The target is a tail assembly chaperone from an unclassified Caudoviricetes phage.

Target sequence: MASRFKDFGSPAADKTVPLTFRLYGEDFHAVPSIQGKTLMGLVAESSAEDPGESAKMVLGFFDKVLLAESLVRFNELIDSKDKIVPAETLAEIVGWLVEEYSGRPEEQRED

Starting nanobody binder, numbered sequentially along its chain: DVQLQASGGGSVQAGGSLRLSCVASQNTDDFILLGWYRQVPGSQRERVALITFGFTRYAGSVEGRFTISRDNAKNSIYLQMNNLKPEDSAVYYCRAINSLSYWGQGTQVTVSS

A model of the two together, with the target as the first chain:
Amino acid sequence: MASRFKDFGSPAADKTVPLTFRLYGEDFHAVPSIQGKTLMGLVAESSAEDPGESAKMVLGFFDKVLLAESLVRFNELIDSKDKIVPAETLAEIVGWLVEEYSGRPEEQRED
Amino acid sequence: DVQLQASGGGSVQAGGSLRLSCVASQNTDDFILLGWYRQVPGSQRERVALITFGFTRYAGSVEGRFTISRDNAKNSIYLQMNNLKPEDSAVYYCRAINSLSYWGQGTQVTVSS
Repeated sequence: MASRFKDFGSPAADKTVPLTFRLYGEDFHAVPSIQGKTLMGLVAESSAEDPGESAKMVLGFFDKVLLAESLVRFNELIDSKDKIVPAETLAEIVGWLVEEYSGRPEEQRED
Repeated sequence: DVQLQASGGGSVQAGGSLRLSCVASQNTDDFILLGWYRQVPGSQRERVALITFGFTRYAGSVEGRFTISRDNAKNSIYLQMNNLKPEDSAVYYCRAINSLSYWGQGTQVTVSS
């Protein structure tokens, strides 16, 4: 009989390269992988009916994923008066990060 | 397990319109990203239109011509494509992301000169 045991291994142990995006010519680095808890928490909190909560979740996401030096620089950039980062650009960056962090039940297979 | 079913593709002359539909097997409020992507043979799949945290975003090449929307009562997202150009010809895919990424089957859009 099969036992009631399953070893889930070491998923994502080979992901060590930070994600990098460029904004206003400056590179920003994010953790190679985020906790599934973080993504599931975003799903649980992503009510589309409250735009203020959506904005808080977008900004909070950067706090969770940017590496420390990049977070400081990113916050300085988005608070600046001379290099404007529109809200839709912030959402686009989060969308890209979510795309990179999400799992792959059906992924386009390259040739 | 999430399933996405895309439809509404077809052939149209330049300047025409098409509306793509994508039906999810669950409520679209369960996803943090909903979107449409397109691919021509030999190229990578490109973003066309996204809804992320209530924000809509469009590729520059389609802005002003395409509109993404959703209808939670029907578990559906839509892409209204107006003023179509031959460059818009591609296979279009819908996508939904929660903790995992799911893709619909493609629907072909062909725009003739």

All structures and outcomes here are computed predictions, and none has been confirmed by experiment.

The first design combines F55T + N98L. The binder's F55, in CDR2, rests on target A91, and its N98, in CDR3, lies against target V43. The pair is predicted to weaken binding greatly, so the starting sequence remains the working design. No reliable pose emerges. Threonine may be too small to replace the ring, but the two swaps cannot be judged separately.

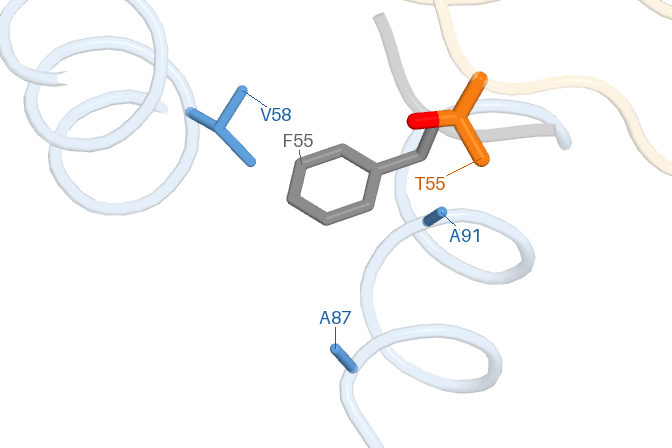
F55T beside target V58, A87 and A91, with the old side chain in gray, the new one in orange and the target's residues in blue. Dashes in these pictures mark polar contacts in a single prediction; a bond that most other predictions lack is treated as absent in the text.

The next design makes the CDR2 swap T52K, where threonine only grazes target A91 and G95. If it is applied, binding is expected to fall sharply, and the swap is dropped. The complex can no longer be modelled with confidence, perhaps because a long, charged lysine has no room against this largely nonpolar helix face.

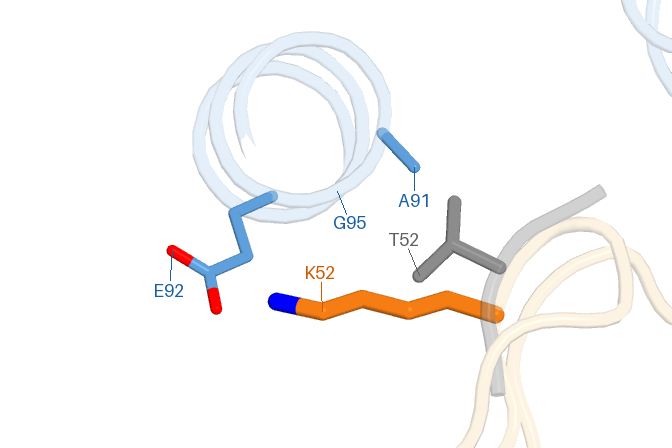
T52K with target A91, E92 and G95.

F53R + S99F alters two loops. In CDR2, F53 packs against target L42, S46, M57, V58 and V94 and makes a backbone hydrogen bond to target S54, while S99 in CDR3 touches target M40. The pair merits attention for a severe predicted loss of binding and is discarded. No dependable pose remains. Burying arginine in a hydrophobic patch is a plausible cause, although S99F may contribute.

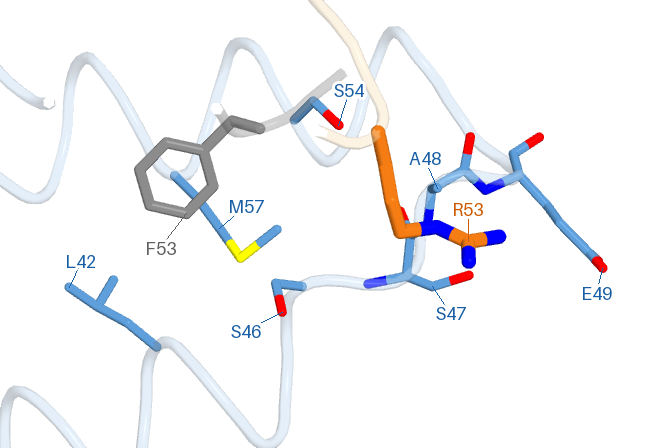
F53R laid onto the earlier pose, with target L42, S46, S54 and M57.

F53L replaces the same ring, which covers the patch around target L42 and V58, with an aliphatic side chain. It leaves predicted binding about unchanged and is not adopted. Leucine retains only target L42 and V94, which suggests that a smaller hydrophobe suffices in this background.

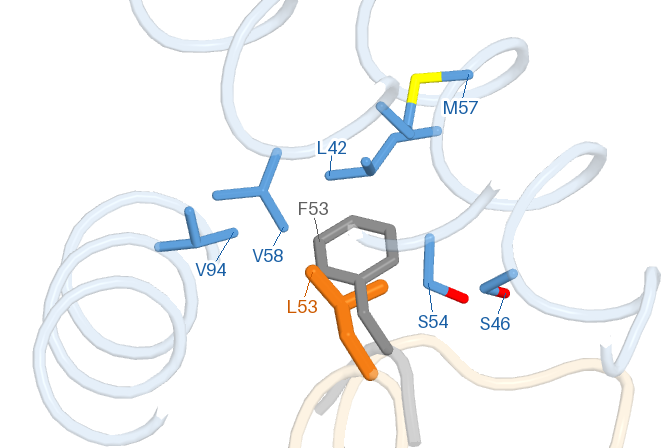
F53L with target L42, M57, V58 and V94.

In D30F + R57Y, the CDR1 aspartate barely reaches target V43, whereas the CDR2 arginine lies along target E88 and E92 and forms a salt bridge with the latter. With both applied, predicted binding goes up, and this becomes the working design. Y57 packs against target E92 and hydrogen-bonds to it, while F30 remains at the fringe of target V43. The binder's D29 gains contact with target S47, and its N98 leaves target V43. The salt bridge thus appears dispensable, though neither swap can be credited alone.

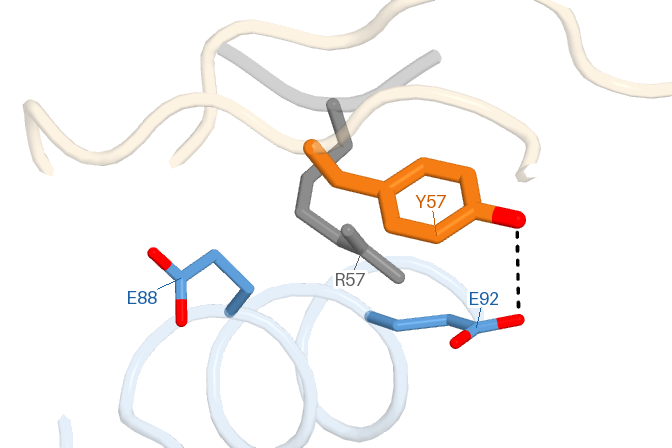
R57Y with target E88 and E92.

D29F replaces the CDR1 aspartate that now touches target S47. It is notable for badly impairing modelled binding, and D29 stays. The variant has no trustworthy pose to inspect, but a bulky ring may suit this polar end of the target helix poorly.

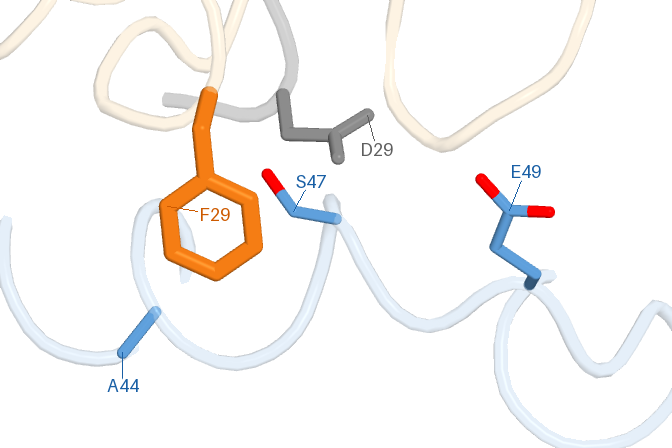
D29F with target A44, S47 and E49.

F55Y adds a hydroxyl to the CDR2 ring, which in the working design lies against target S54, A55, V58 and A91. The swap strengthens predicted binding and is carried forward. Tyrosine touches the same residues, while the binder loses R47's packing on target E99 and Y57's hydrogen bond to target E92. These contacts do not explain the gain.

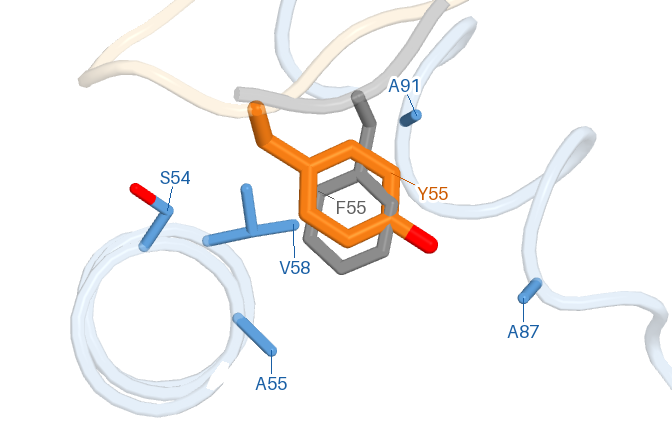
F55Y with target S54, A55, V58 and A91.

S101P changes a CDR3 serine whose backbone hydrogen-bonds to that of target G103. If proline is introduced, binding is predicted to go down, so serine is retained. P101 touches target S102, but the bond is gone, as are the binder's S99 backbone bond and L100 packing with target G103. Proline lacks an amide hydrogen and constrains the chain, which probably disrupts the pairing of the two loops.

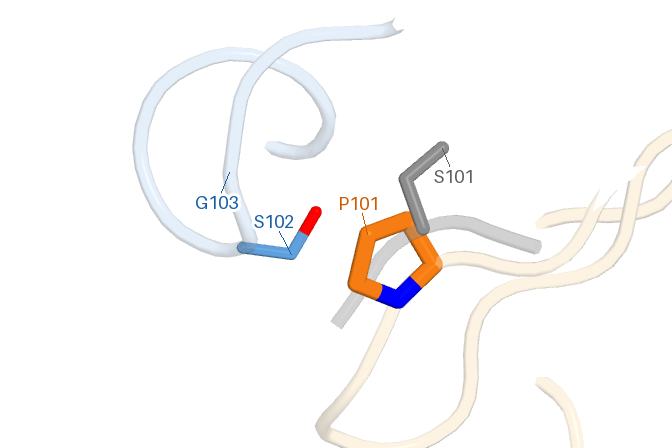
S101P with target S102 and G103.

Its neighbour is changed in Y102N, which removes a CDR3 ring resting on target P105. The swap is of interest for a large predicted loss of binding and is set aside. No pose is confidently assigned. Aromatic rings stack well on proline, and a small polar amide is presumably a poor substitute.

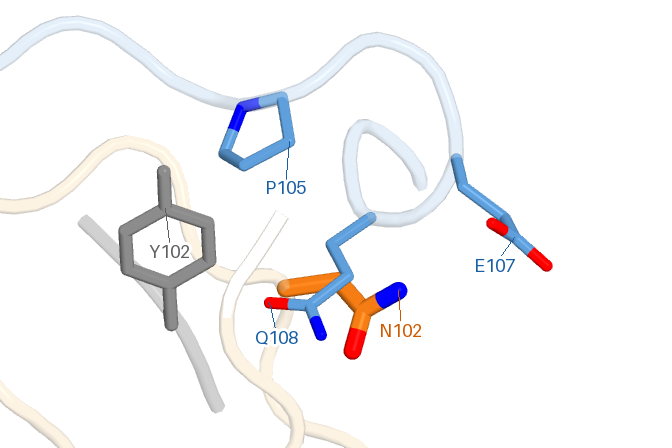
Y102N laid onto the earlier pose, with target P105, E107 and Q108.

Y55F + Y57K replaces both CDR2 tyrosines, the first lying on target S54, A55, V58 and A91 and the second on target E88, A91 and E92. The pair weakens predicted binding substantially, and both tyrosines stay. The pose shifts: F55 moves onto target A87, E88 and A91, and K57 forms a salt bridge with target E92. The binder's F53 loses target F61 and its backbone bond to target S54. Y55F undoes an earlier gain, so lysine need not bear all the blame, but its salt bridge evidently cannot compensate.

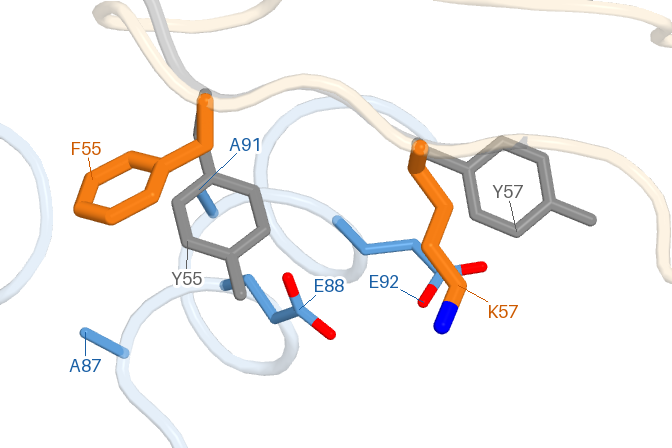
Y55F + Y57K, with the old binder laid onto the new pose, beside target A87, E88, A91 and E92.

Y102I puts a branched hydrophobe in place of the ring on target P105. With this swap, binding is expected to decline, though less than with asparagine, and tyrosine is kept. I102 finds no stable contact, and binder S99, L100 and S101 all lose their hold on target G103. Hydrophobicity alone seems insufficient, and the ring may anchor this whole stretch of CDR3.

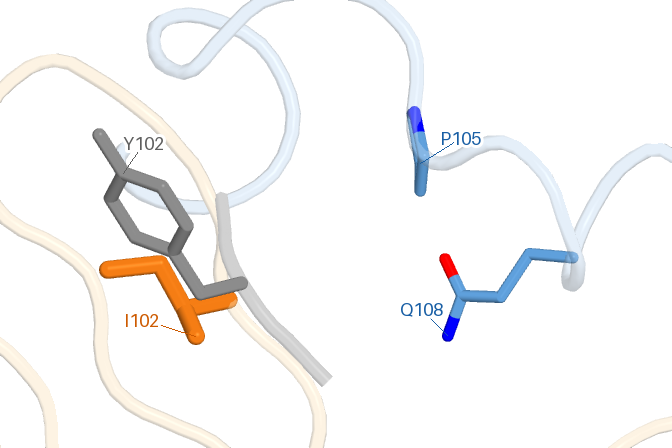
Y102I with target P105 and Q108.

T52I changes the CDR2 threonine that now skims target V58, V94, G95 and V98. It deserves attention because it improves predicted binding, and it enters the working design. Isoleucine itself only brushes target V58, A91, V94 and G95, but the binder's framework R47 gains a salt bridge with target E92 and packing on target W96 and E99. A compact nonpolar side chain may settle the binder against this helix, as lysine apparently cannot.

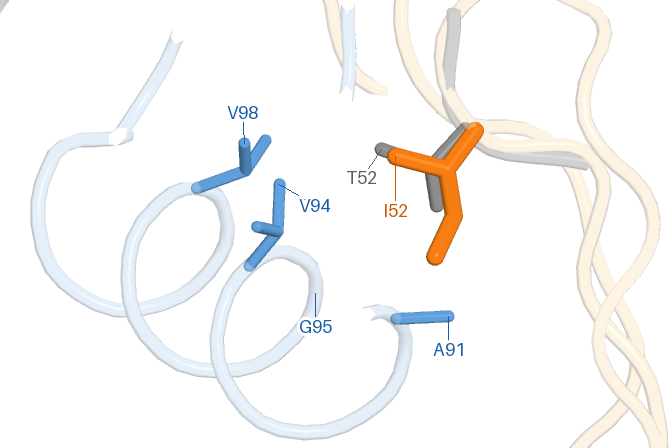
T52I with target A91, V94, G95 and V98.

L33Y enlarges a CDR1 leucine that sits on target G95 and V98. It weakens modelled binding and is rejected. Y33 keeps both contacts and adds packing and a hydrogen bond with target E99. However, the binder's Y37 stops packing on that glutamate, and its R47 loses target W96 and the salt bridge to target E92. The larger ring probably unsettles these framework contacts.

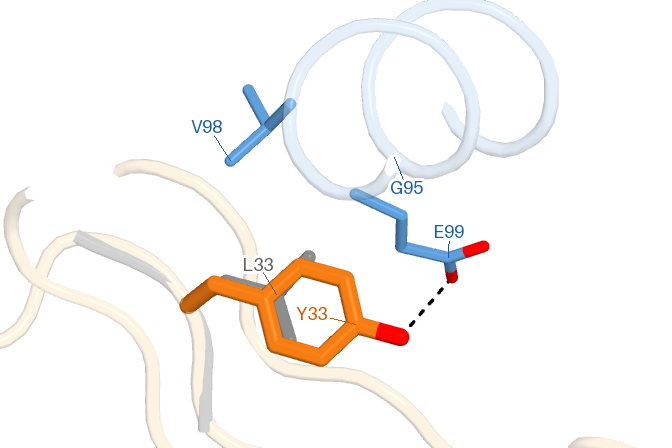
L33Y with target G95, V98 and E99.

R95Y removes a CDR3 arginine that packs against target E99 and forms a salt bridge with it. If it is applied, predicted binding drops, so arginine remains. Y95 touches target E99 and P105 but cannot pair charges. Binder Y37 and R47 also stop packing on target E99, and R47 loses its bridge to target E92. A positive charge here seems to organize the contacts around target E99.

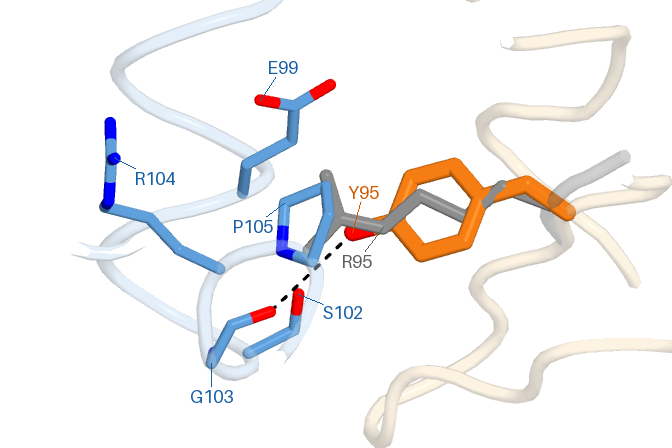
R95Y with target E99, S102 and P105.

F53L returns in the current background, where the ring contacts target L42, M57, V58, F61, V94 and V98 and the backbone bonds to target S54. It is worth revisiting because it now impairs predicted binding, and F53 is kept. Leucine holds target L42, M57, V58 and F61 but loses V94 and V98, and binder R47 gives up its bridge to target E92 and its packing on target W96 and E99. Since the same swap was neutral earlier, the value of the full ring appears to depend on the surrounding residues.

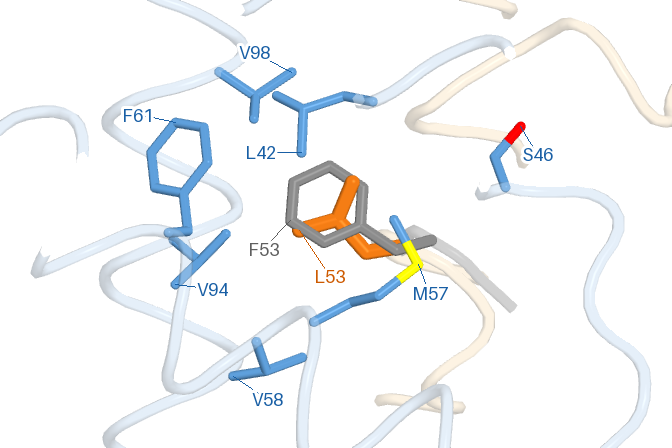
F53L with target L42, M57, V58, F61, V94 and V98.

L100M exchanges a CDR3 leucine lying on target G103 and P105. It leaves predicted binding essentially unchanged and is not taken up. Methionine keeps both contacts and adds target R104, suggesting that either hydrophobe can serve against this loop.

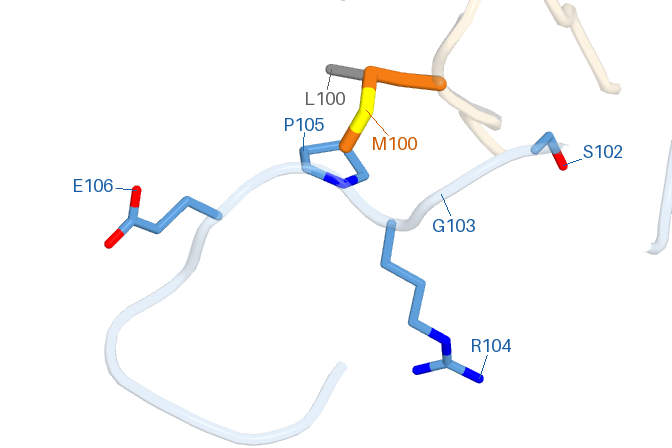
L100M with target G103, R104 and P105.

I52N + G54L alters two CDR2 residues with only light contacts, the isoleucine with target V58, A91, V94 and G95 and the glycine with target S54. If both are applied, binding is expected to fall steeply, and the working design stands. No credible pose is obtained. Asparagine may be too polar for its surroundings, or the turn may need glycine, but this design cannot distinguish the two.

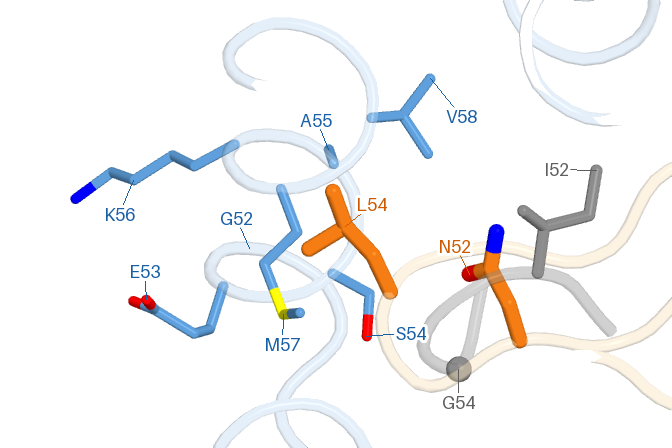
I52N + G54L laid onto the earlier pose, with target S54, A55, M57 and V58.

The best design overall carries D30F + T52I + F55Y + R57Y. It has a confidently modelled interface and is predicted to bind far better than the start.

Final binder sequence: DVQLQASGGGSVQAGGSLRLSCVASQNTDFFILLGWYRQVPGSQRERVALIIFGYTYYAGSVEGRFTISRDNAKNSIYLQMNNLKPEDSAVYYCRAINSLSYWGQGTQVTVSS

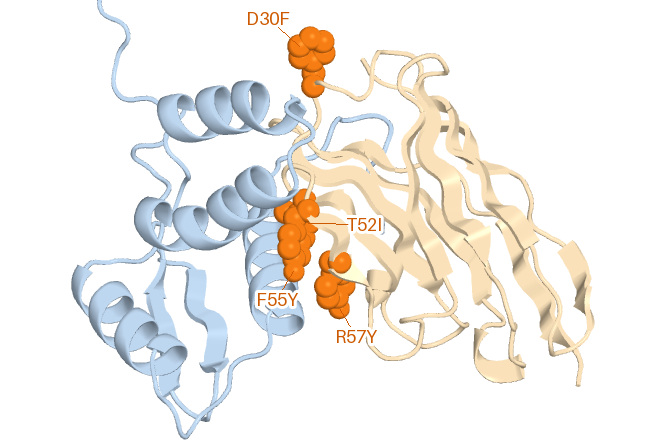
The whole final complex, with the target in pale blue, the binder in pale orange and the side chains that differ from the start as orange spheres.

The predictions favor a binder that covers three parts of this target. On the hydrophobic surface formed by target L42, M57, V58, F61, V94 and V98, they favor phenylalanine at binder position 53, flanked by a compact hydrophobe at 52 and tyrosine at 55. The binder's I32 and L33 complete this cover, and its Y57, adopted only together with F30, lies along target E88, A91 and E92. At the acidic target residues E99 and E92, they favor arginine at binder position 95, supported by framework R47 and Y37. Along the target loop from G103 to P105, they favor backbone hydrogen bonds from binder S99 and S101, leucine or methionine at 100, and tyrosine at 102.

The predictions disfavor lysine at binder position 52, bulky rings at 29 and 33, proline at 101, and loss of either the charge at 95 or the ring at 102. Arginine at 53, threonine at 55, lysine at 57, asparagine at 52 and leucine at 54 are also suspect, although each appears only in a pair. A new hydrogen bond or salt bridge does not by itself raise predicted binding, particularly when neighbouring contacts are lost along with it.